User: How can a nanobody grip a surface that mixes greasy methionines and tryptophans with charged side chains, spread over helices, loops and strands? My target is a DUF4286 family protein from Actinomycetes.

Target sequence: MTTVRKNAILVVSIEVDPVDAEELHRWYDEEHGPERLAMPGFVSLRRFRAHDNPNRFLALYELEYPEAATSPEYMSQVQSQWARDVMAKWKQWDRNVWIELTSNDR

Starting nanobody: QVQLQESGGGLVQAGGSLRLSCTVSGRINPNAPMGWFRQAAGKGREFVAAMALIGDVTYHTDSVKGRFTISKDSAKNTMYLQMNSLKPEDTAVYYCAHSRYPFLYVEEEDYANWGQGTQVTVSS

Predicted complex (target, then binder):
């Protein structure tokens, strides 16, 4: 059972105005999260709110390999009008793929 | 301020080749993709190809797949479009653009920073 993998995560940080946060969460829960988790190599999604900024949010995807987040399937996805409306309200955003260096159990 | 500048356009015979370049100056978010669009006379701008700036993933619209290849040279902050087996219907002004979002999309409205365009004319 010792399989070596290039585990990775995709991290997306997004800041919105307070009035837009509920729609961001609904969009993630109802459309965007399910769409991403249906793609090859996407394993899980966890979402967080910044401790010191209630209007900044983070999406953390576990990936089987870093290329999942740059695959042709990912690149060619046509966005719904709802997705465009949500993203138009993003004040700040950042997106990075990180490759696992170590994995230690508690 | 981001500035994009296309080059490499020109007049070429059908069946010929051209290589377009898009040089990026200023700060861009490297997590947003870049792409090529084209606009034929009297038509809207249409998607041609896109690529992620991190990694090597590319996507080409069906009408150019197998003939055009998008690529990058990160050291030169330059994206390329190699166009082979050119046809008269490839005649257009070609634009490079940088996506406004972290996600990989193919629609014109998903791109914000645009170059001025370079003319490609393919004669019979």
């Amino acid at each position: 059972m010792t399989t070596v993998r290039k585990n990775a995560i995709l991290v997306v940080s997004i800041e919105v105005d307070p009035v837009d946060a509920e729609e961001l969460h609904r969009w993630y829960d109802e459309e965007h999260g399910p769409e991403r988790l249906a793609m090859p190599g996407f394993v899980s999604l966890r979402r967080f709110r910044a401790h010191d900024n209630p209007n900044r949010f983070l999406a953390l995807y576990e990936l089987e390999y870093p290329e999942a987040a740059t695959s042709p399937e990912y690149m060619s996805q046509v966005q719904s009008q709802w997705a465009r409306d949500v993203m138009a309200k993003w004040k700040q955003w950042d997106r990075n793929v990180w490759i696992e260096l170590t994995s230690n159990d508690r | 301020q981001v500035q994009l500048q296309e080059s490499g356009g020109g007049l070429v015979q059908a069946g010929g080749s051209l290589r377009l370049s898009c040089t990026v100056s200023g700060r861009i978010n490297p997590n947003a993709p870049m792409g090529w669009f084209r606009q034929a006379a009297g038509k809207g701008r249409e998607f041609v190809a896109a690529m992620a700036l991190i990694g090597d993933v590319t996507y080409h619209t069906d009408s150019v797949k197998g003939r055009f290849t998008i690529s990058k040279d990160s050291a030169k902050n330059t994206m390329y479009l190699q166009m082979n087996s050119l046809k008269p219907e490839d005649t257009a002004v070609y634009y490079c653009a940088h996506s406004r979002y972290p996600f990989l999309y193919v629609e014109e409205e998903d791109y914000a920073n645009w170059g001025q365009g370079t003319q490609v004319t393919v004669s019979s």

Expert: It has to cover nonpolar surface without stranding polar groups away from water or a partner. None of these binders has been made or tested, so structures and outcomes alike are computed. Numbering runs sequentially along each chain, not by an antibody scheme. Each step is compared with the incumbent, the best design so far.

User: The start has no reliable modelled position on the target, so the binder's L104, in CDR3, has no known partners. What happens to affinity with L104W?

Expert: Predicted affinity holds steady. W104 rests against the target's M75 and S76, but that extra nonpolar surface brings no clear advantage. The start remains the incumbent.

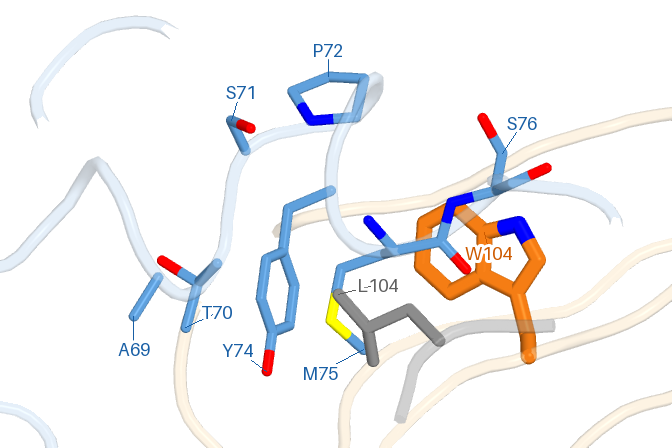
L104W near the target's M75 and S76, with the old side chain gray, the new one orange and target residues blue. Throughout, dashed lines are the polar contacts of just the one model drawn; only those that persist from model to model count as bonds in the text.

User: The binder's P33, in CDR1, also lacks defined contacts. True or false: P33M strengthens binding.

Expert: False; predicted binding is essentially unchanged. Methionine is longer and more flexible than proline, but the complex stays unresolved and the swap is dropped.

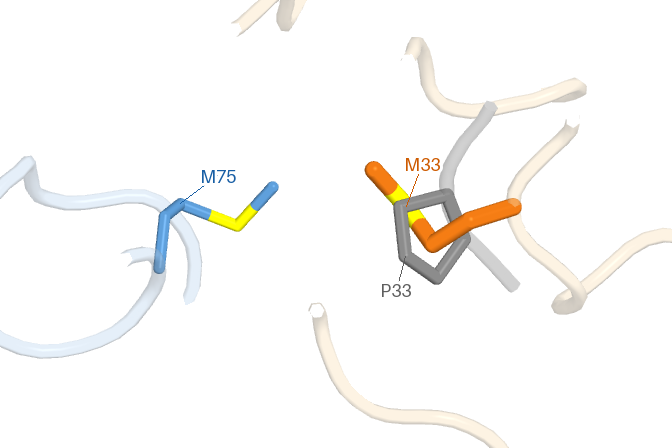
P33M, shown with the target's M75.

User: Would ordering F103Y give me a better binder? The partners of this CDR3 phenylalanine are unknown so far.

Expert: No, a predicted equivalent, so we keep F103. With the added hydroxyl the nanobody still finds no settled position, which tells us little about the ring's surroundings.

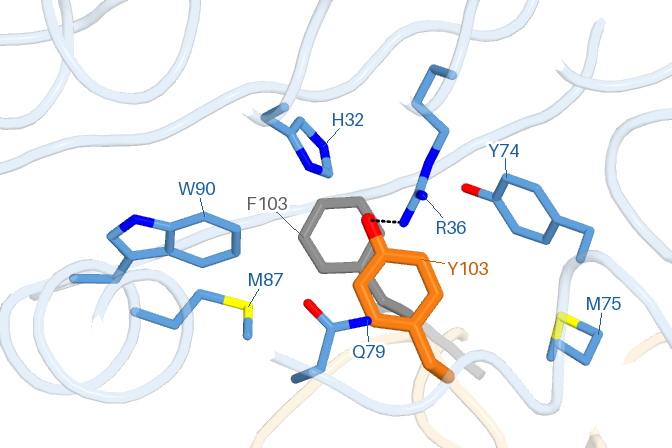
F103Y amid the target's Y74, M75, Q79 and M87.

User: How would P33Q in CDR1 together with P102G in CDR3 change engagement? Neither proline has an established contact.

Expert: The pair leaves modelled engagement unchanged and is set aside. Q33 makes no lasting contact, and G102 only grazes the target's W93 and R95. Removing prolines frees the backbone, apparently to no net benefit.

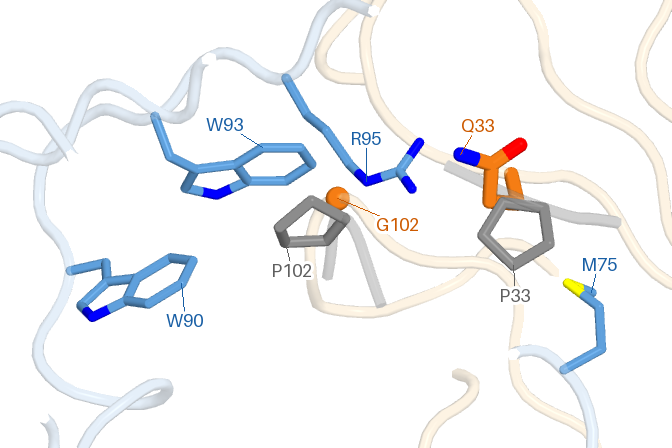
P33Q and P102G, with the target's M75, W90, W93 and R95.

User: Predict the direction in which P102Q alone shifts affinity, again from a proline with no defined partners.

Expert: Neither direction; affinity is predicted to stay put, and P102 remains. The placement is still uncertain with this polar side chain. A tie between unresolved complexes is weak evidence that a position tolerates change.

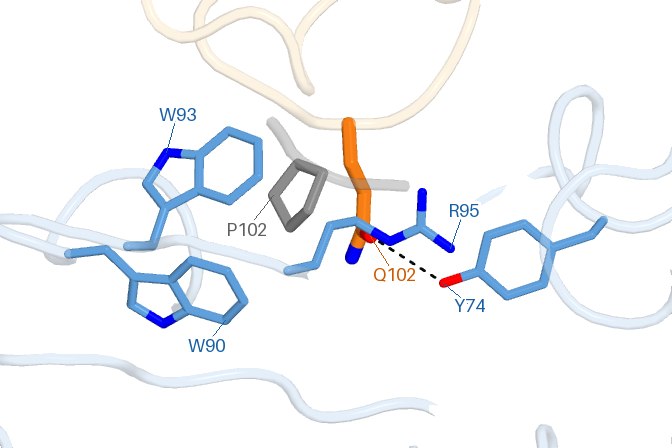
P102Q near the target's W90, W93 and R95.

User: What's the likely effect of R100K with Y101G? Both are in CDR3, and neither old residue has assigned contacts.

Expert: A predicted gain in binding, and both swaps enter the incumbent. The backbone of K100 hydrogen-bonds to the target's W93, which G101 brushes. Trading a bulky ring for glycine may let the loop bend and approach the surface, though the credit can't be divided between the swaps.

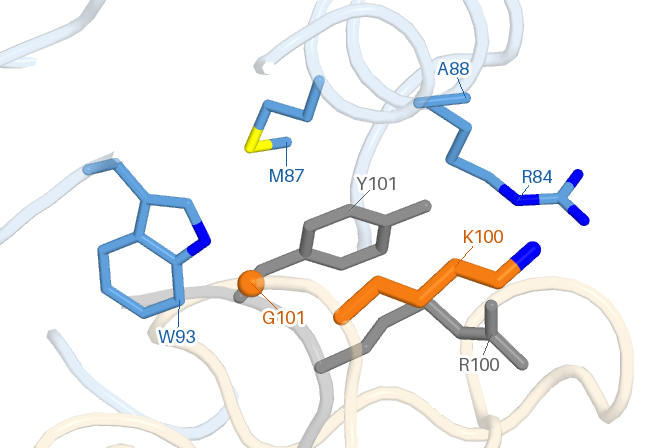
R100K and Y101G near the target's R84, M87 and W93.

User: In this incumbent, CDR3's D110 lies against the target's R84 and forms a salt bridge with it. What happens to affinity with D110I?

Expert: Predicted affinity falls, and the nanobody loses its defined placement. Isoleucine cannot pair with arginine's positive charge, so the salt bridge probably helps anchor the loop. D110 stays.

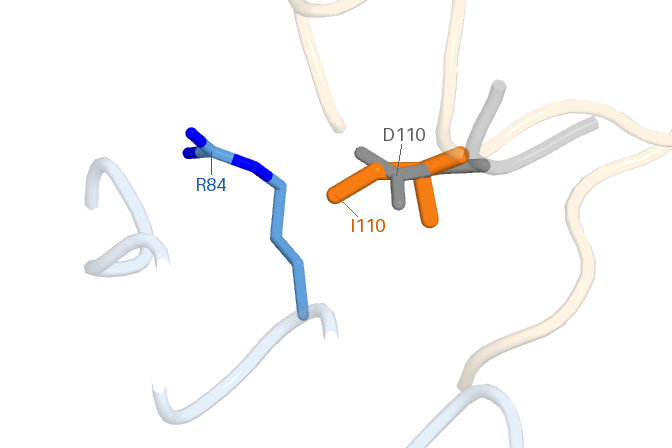
D110I beside the target's R84.

User: CDR1's N31 touches the target's W93 and R95 and hydrogen-bonds to the R95 backbone. True or false: N31D strengthens binding.

Expert: False; in this design, computed binding is essentially unchanged. D31 preserves those contacts but puts a negative charge near the target's D94, while the binder's Y59 loses touch with the target's S76. Any benefit may be cancelled by these costs, and the swap isn't adopted.

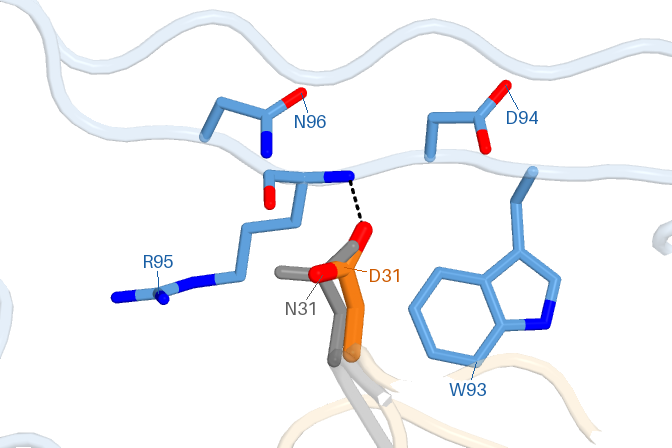
N31D beside the target's W93, D94, R95 and N96.

User: CDR3's E107 rests against the target's R84. Would ordering E107Q give me a better binder?

Expert: No, the prediction is an equivalent one. The neutral amide hydrogen-bonds to R84, which suggests that a charge is dispensable here, at least with D110 present. The incumbent keeps E107.

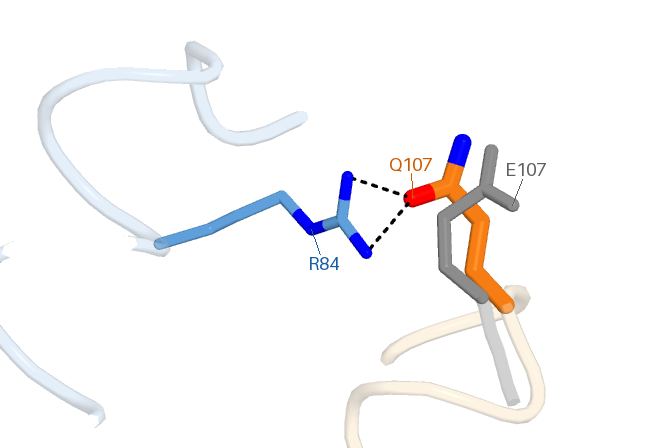
E107Q next to the target's R84.

User: Over in CDR2, Y59 leans on the target's S76. How would Y59R change engagement?

Expert: It greatly strengthens predicted engagement, and R59 is carried forward. The arginine still lies against S76 and adds a hydrogen bond to its backbone. A long, flexible donor plausibly reaches a carbonyl that the rigid tyrosine could not.

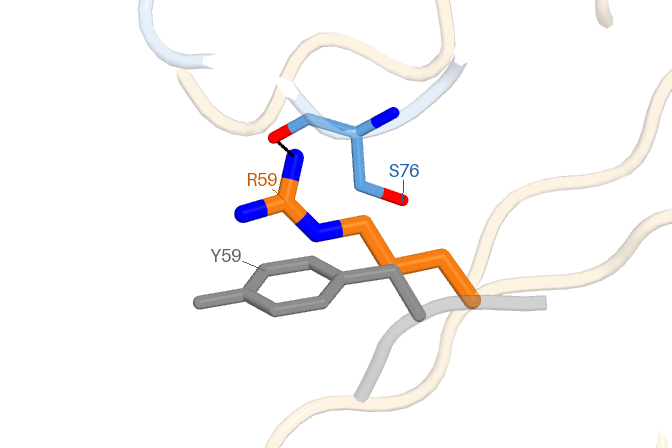
Y59R against the target's S76.

User: CDR3's P102 now nestles among the target's M87, W90, W93 and R95. Predict the direction in which P102L shifts affinity.

Expert: Sharply downward in the prediction, with no dependable placement left, so P102 stays. Proline probably both fixes the loop's shape and fits compactly against the tryptophans, as leucine may not. The earlier glycine and glutamine ties came from a design with no settled fit to lose.

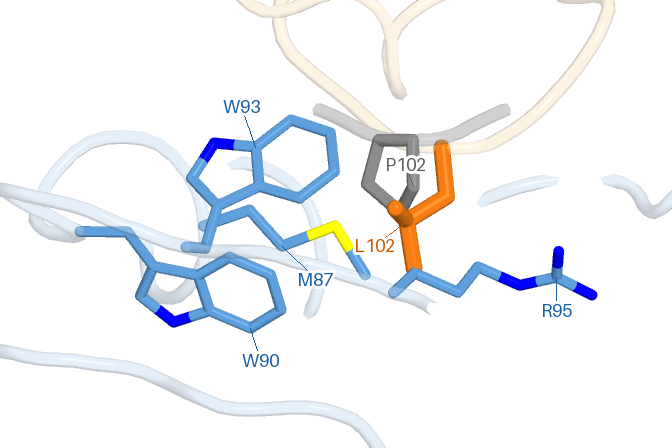
P102L among the target's M87, W90, W93 and R95.

User: CDR1's N29 touches the target's W93 and hydrogen-bonds to its backbone. What's the likely effect of N29P?

Expert: No real change is predicted, and N29 is retained. Proline keeps the contact with W93 but gives up the hydrogen bond. Elsewhere in the binder, N31 slips off W93 while K100 regains its backbone bond to that residue, so losses and gains may balance.

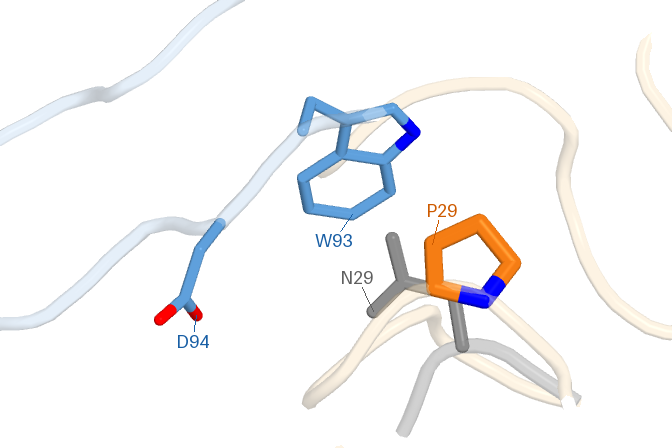
N29P beside the target's W93 and D94.

User: With R59 in place, CDR1's N31 touches the target's W93 and R95 and hydrogen-bonds to D94. What happens to affinity with N31D now?

Expert: Predicted affinity rises, and D31 joins the incumbent. It lies against W93, D94 and R95, hydrogen-bonding to the R95 backbone and to the target's N96, and the binder's K100 recovers its backbone bond to W93. These bonds may outweigh repulsion from D94. The same swap was neutral before Y59R, so its value seems to depend on the rest of the interface.

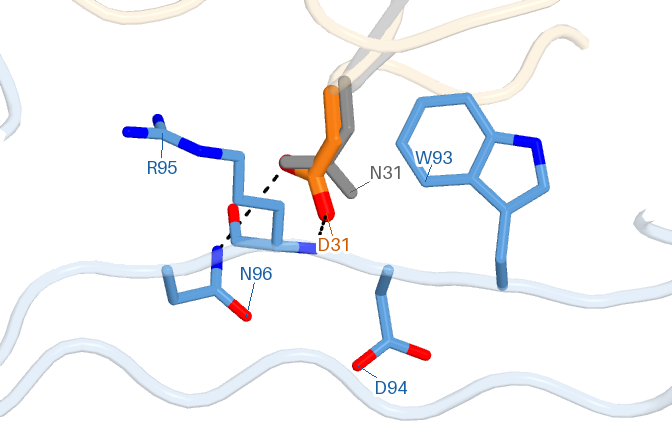
N31D in the R59 design, with the target's W93, D94, R95 and N96.

User: CDR3's G101 makes only glancing contact with the target's W93. True or false: G101L strengthens binding.

Expert: False; predicted binding gets much weaker and the complex is no longer well defined. G101 stays. The design with tyrosine here was also unresolved, so this position may need glycine's small size or its unusual backbone freedom.

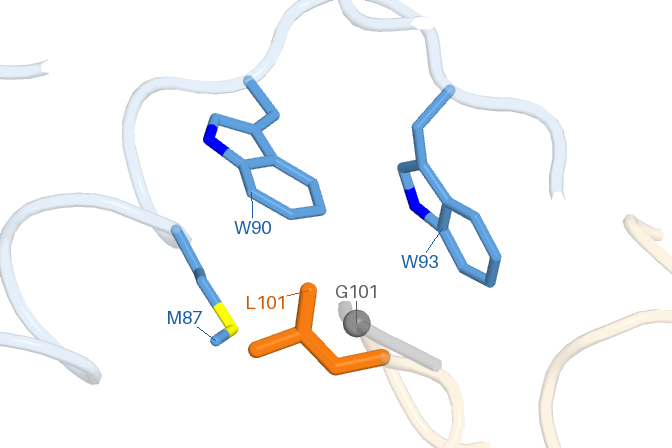
G101L near the target's M87, W90 and W93.

User: CDR3's L104 sits on the target's M75, and their backbones share a hydrogen bond. Would ordering L104V give me a better binder?

Expert: No, a far worse one by prediction, so L104 remains. Valine keeps both interactions, but the binder's Y105 leaves the target's M87 and its F103 picks up the target's R36. The contacts don't fully explain so large a loss. Perhaps branching next to the backbone, which neither leucine nor the earlier tryptophan has, shifts the loop.

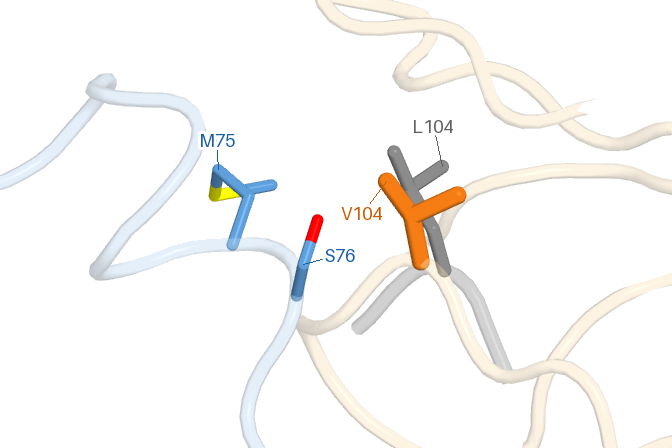
L104V beside the target's M75 and S76.

User: How would N29V with D110E change engagement? CDR1's N29 touches the target's W93 and bonds to its backbone, and CDR3's D110 forms a salt bridge with R84.

Expert: The pair greatly weakens modelled engagement and is discarded. V29 touches W93 without the hydrogen bond, and E110 hardly reaches R84. The binder's D31 loses its W93 contact and its bond to the R95 backbone, and moves away from D94. New salt bridges, D31 to R95 and E107 to R84, don't compensate, nor does F103 meeting R36.

Since N29P lost the same hydrogen bond harmlessly, the longer acid at 110 is a reasonable suspect, but neither swap is isolated.

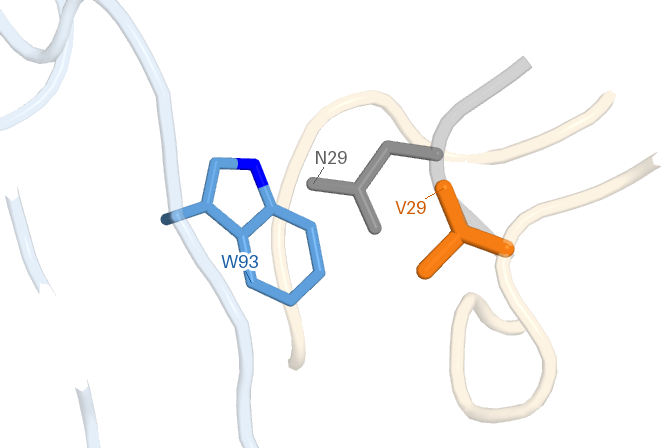
N29V, made together with D110E, beside the target's W93.

User: CDR2's A52 has no consistent contact with the target. Predict the direction in which A52L shifts affinity.

Expert: Upward; predicted affinity rises, and L52 is kept. It reaches the target's M75, which the binder's V57 stops touching. Leucine probably covers the methionine's nonpolar side chain better, from a position where alanine falls short.

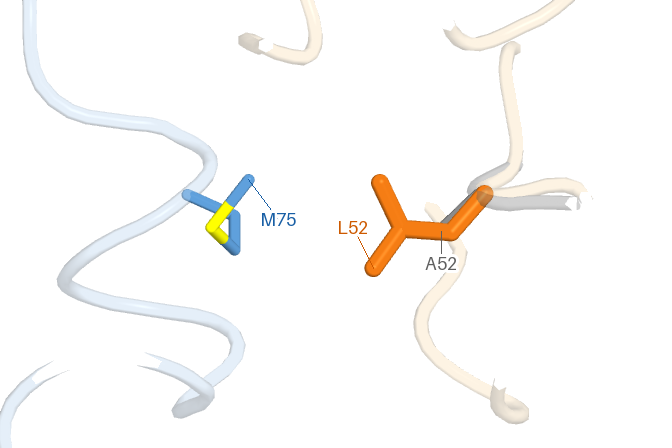
A52L next to the target's M75.

User: Which design comes out best overall?

Expert: The one carrying N31D, A52L, Y59R, R100K and Y101G. It is predicted to bind far better than the start, with a confidently modelled interface.

Final nanobody: QVQLQESGGGLVQAGGSLRLSCTVSGRINPDAPMGWFRQAAGKGREFVAAMLLIGDVTRHTDSVKGRFTISKDSAKNTMYLQMNSLKPEDTAVYYCAHSKGPFLYVEEEDYANWGQGTQVTVSS

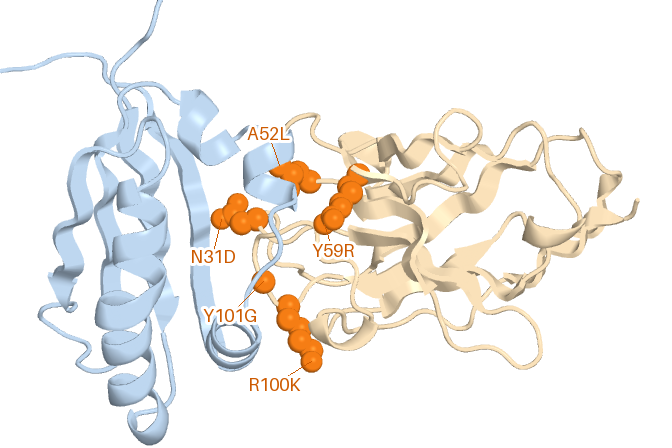
The final complex, with the target pale blue, the binder pale orange and side chains that differ from the start as orange spheres.

User: So what does this target want from a binder?

Expert: The predictions favor a closely fitted nonpolar core in CDR3. The binder's P102 sits among the target's M87, W90, W93 and R95, with glycine before it and the K100 backbone bonded to W93. The aromatic F103 covers the target's Y74, M75, Q79 and M87, and Y105 also meets Q79 and M87. Leucines at binder positions 52 and 104 suit the target's M75, while V57 touches its P72.

Around that core, they favor well-placed polar groups: arginine at 59 for the target's S76 backbone, aspartate at 110 for R84 and, once R59 is present, aspartate at 31 for the strand around R95. Positions 29 and 107 are more forgiving, accepting proline and glutamine respectively.

They argue against leucine at 101 or 102, valine at 104, isoleucine at 110, and N29V combined with D110E. Added grease or extra salt bridges are not enough: the modelled interface seems to depend on preserving the shape of CDR3.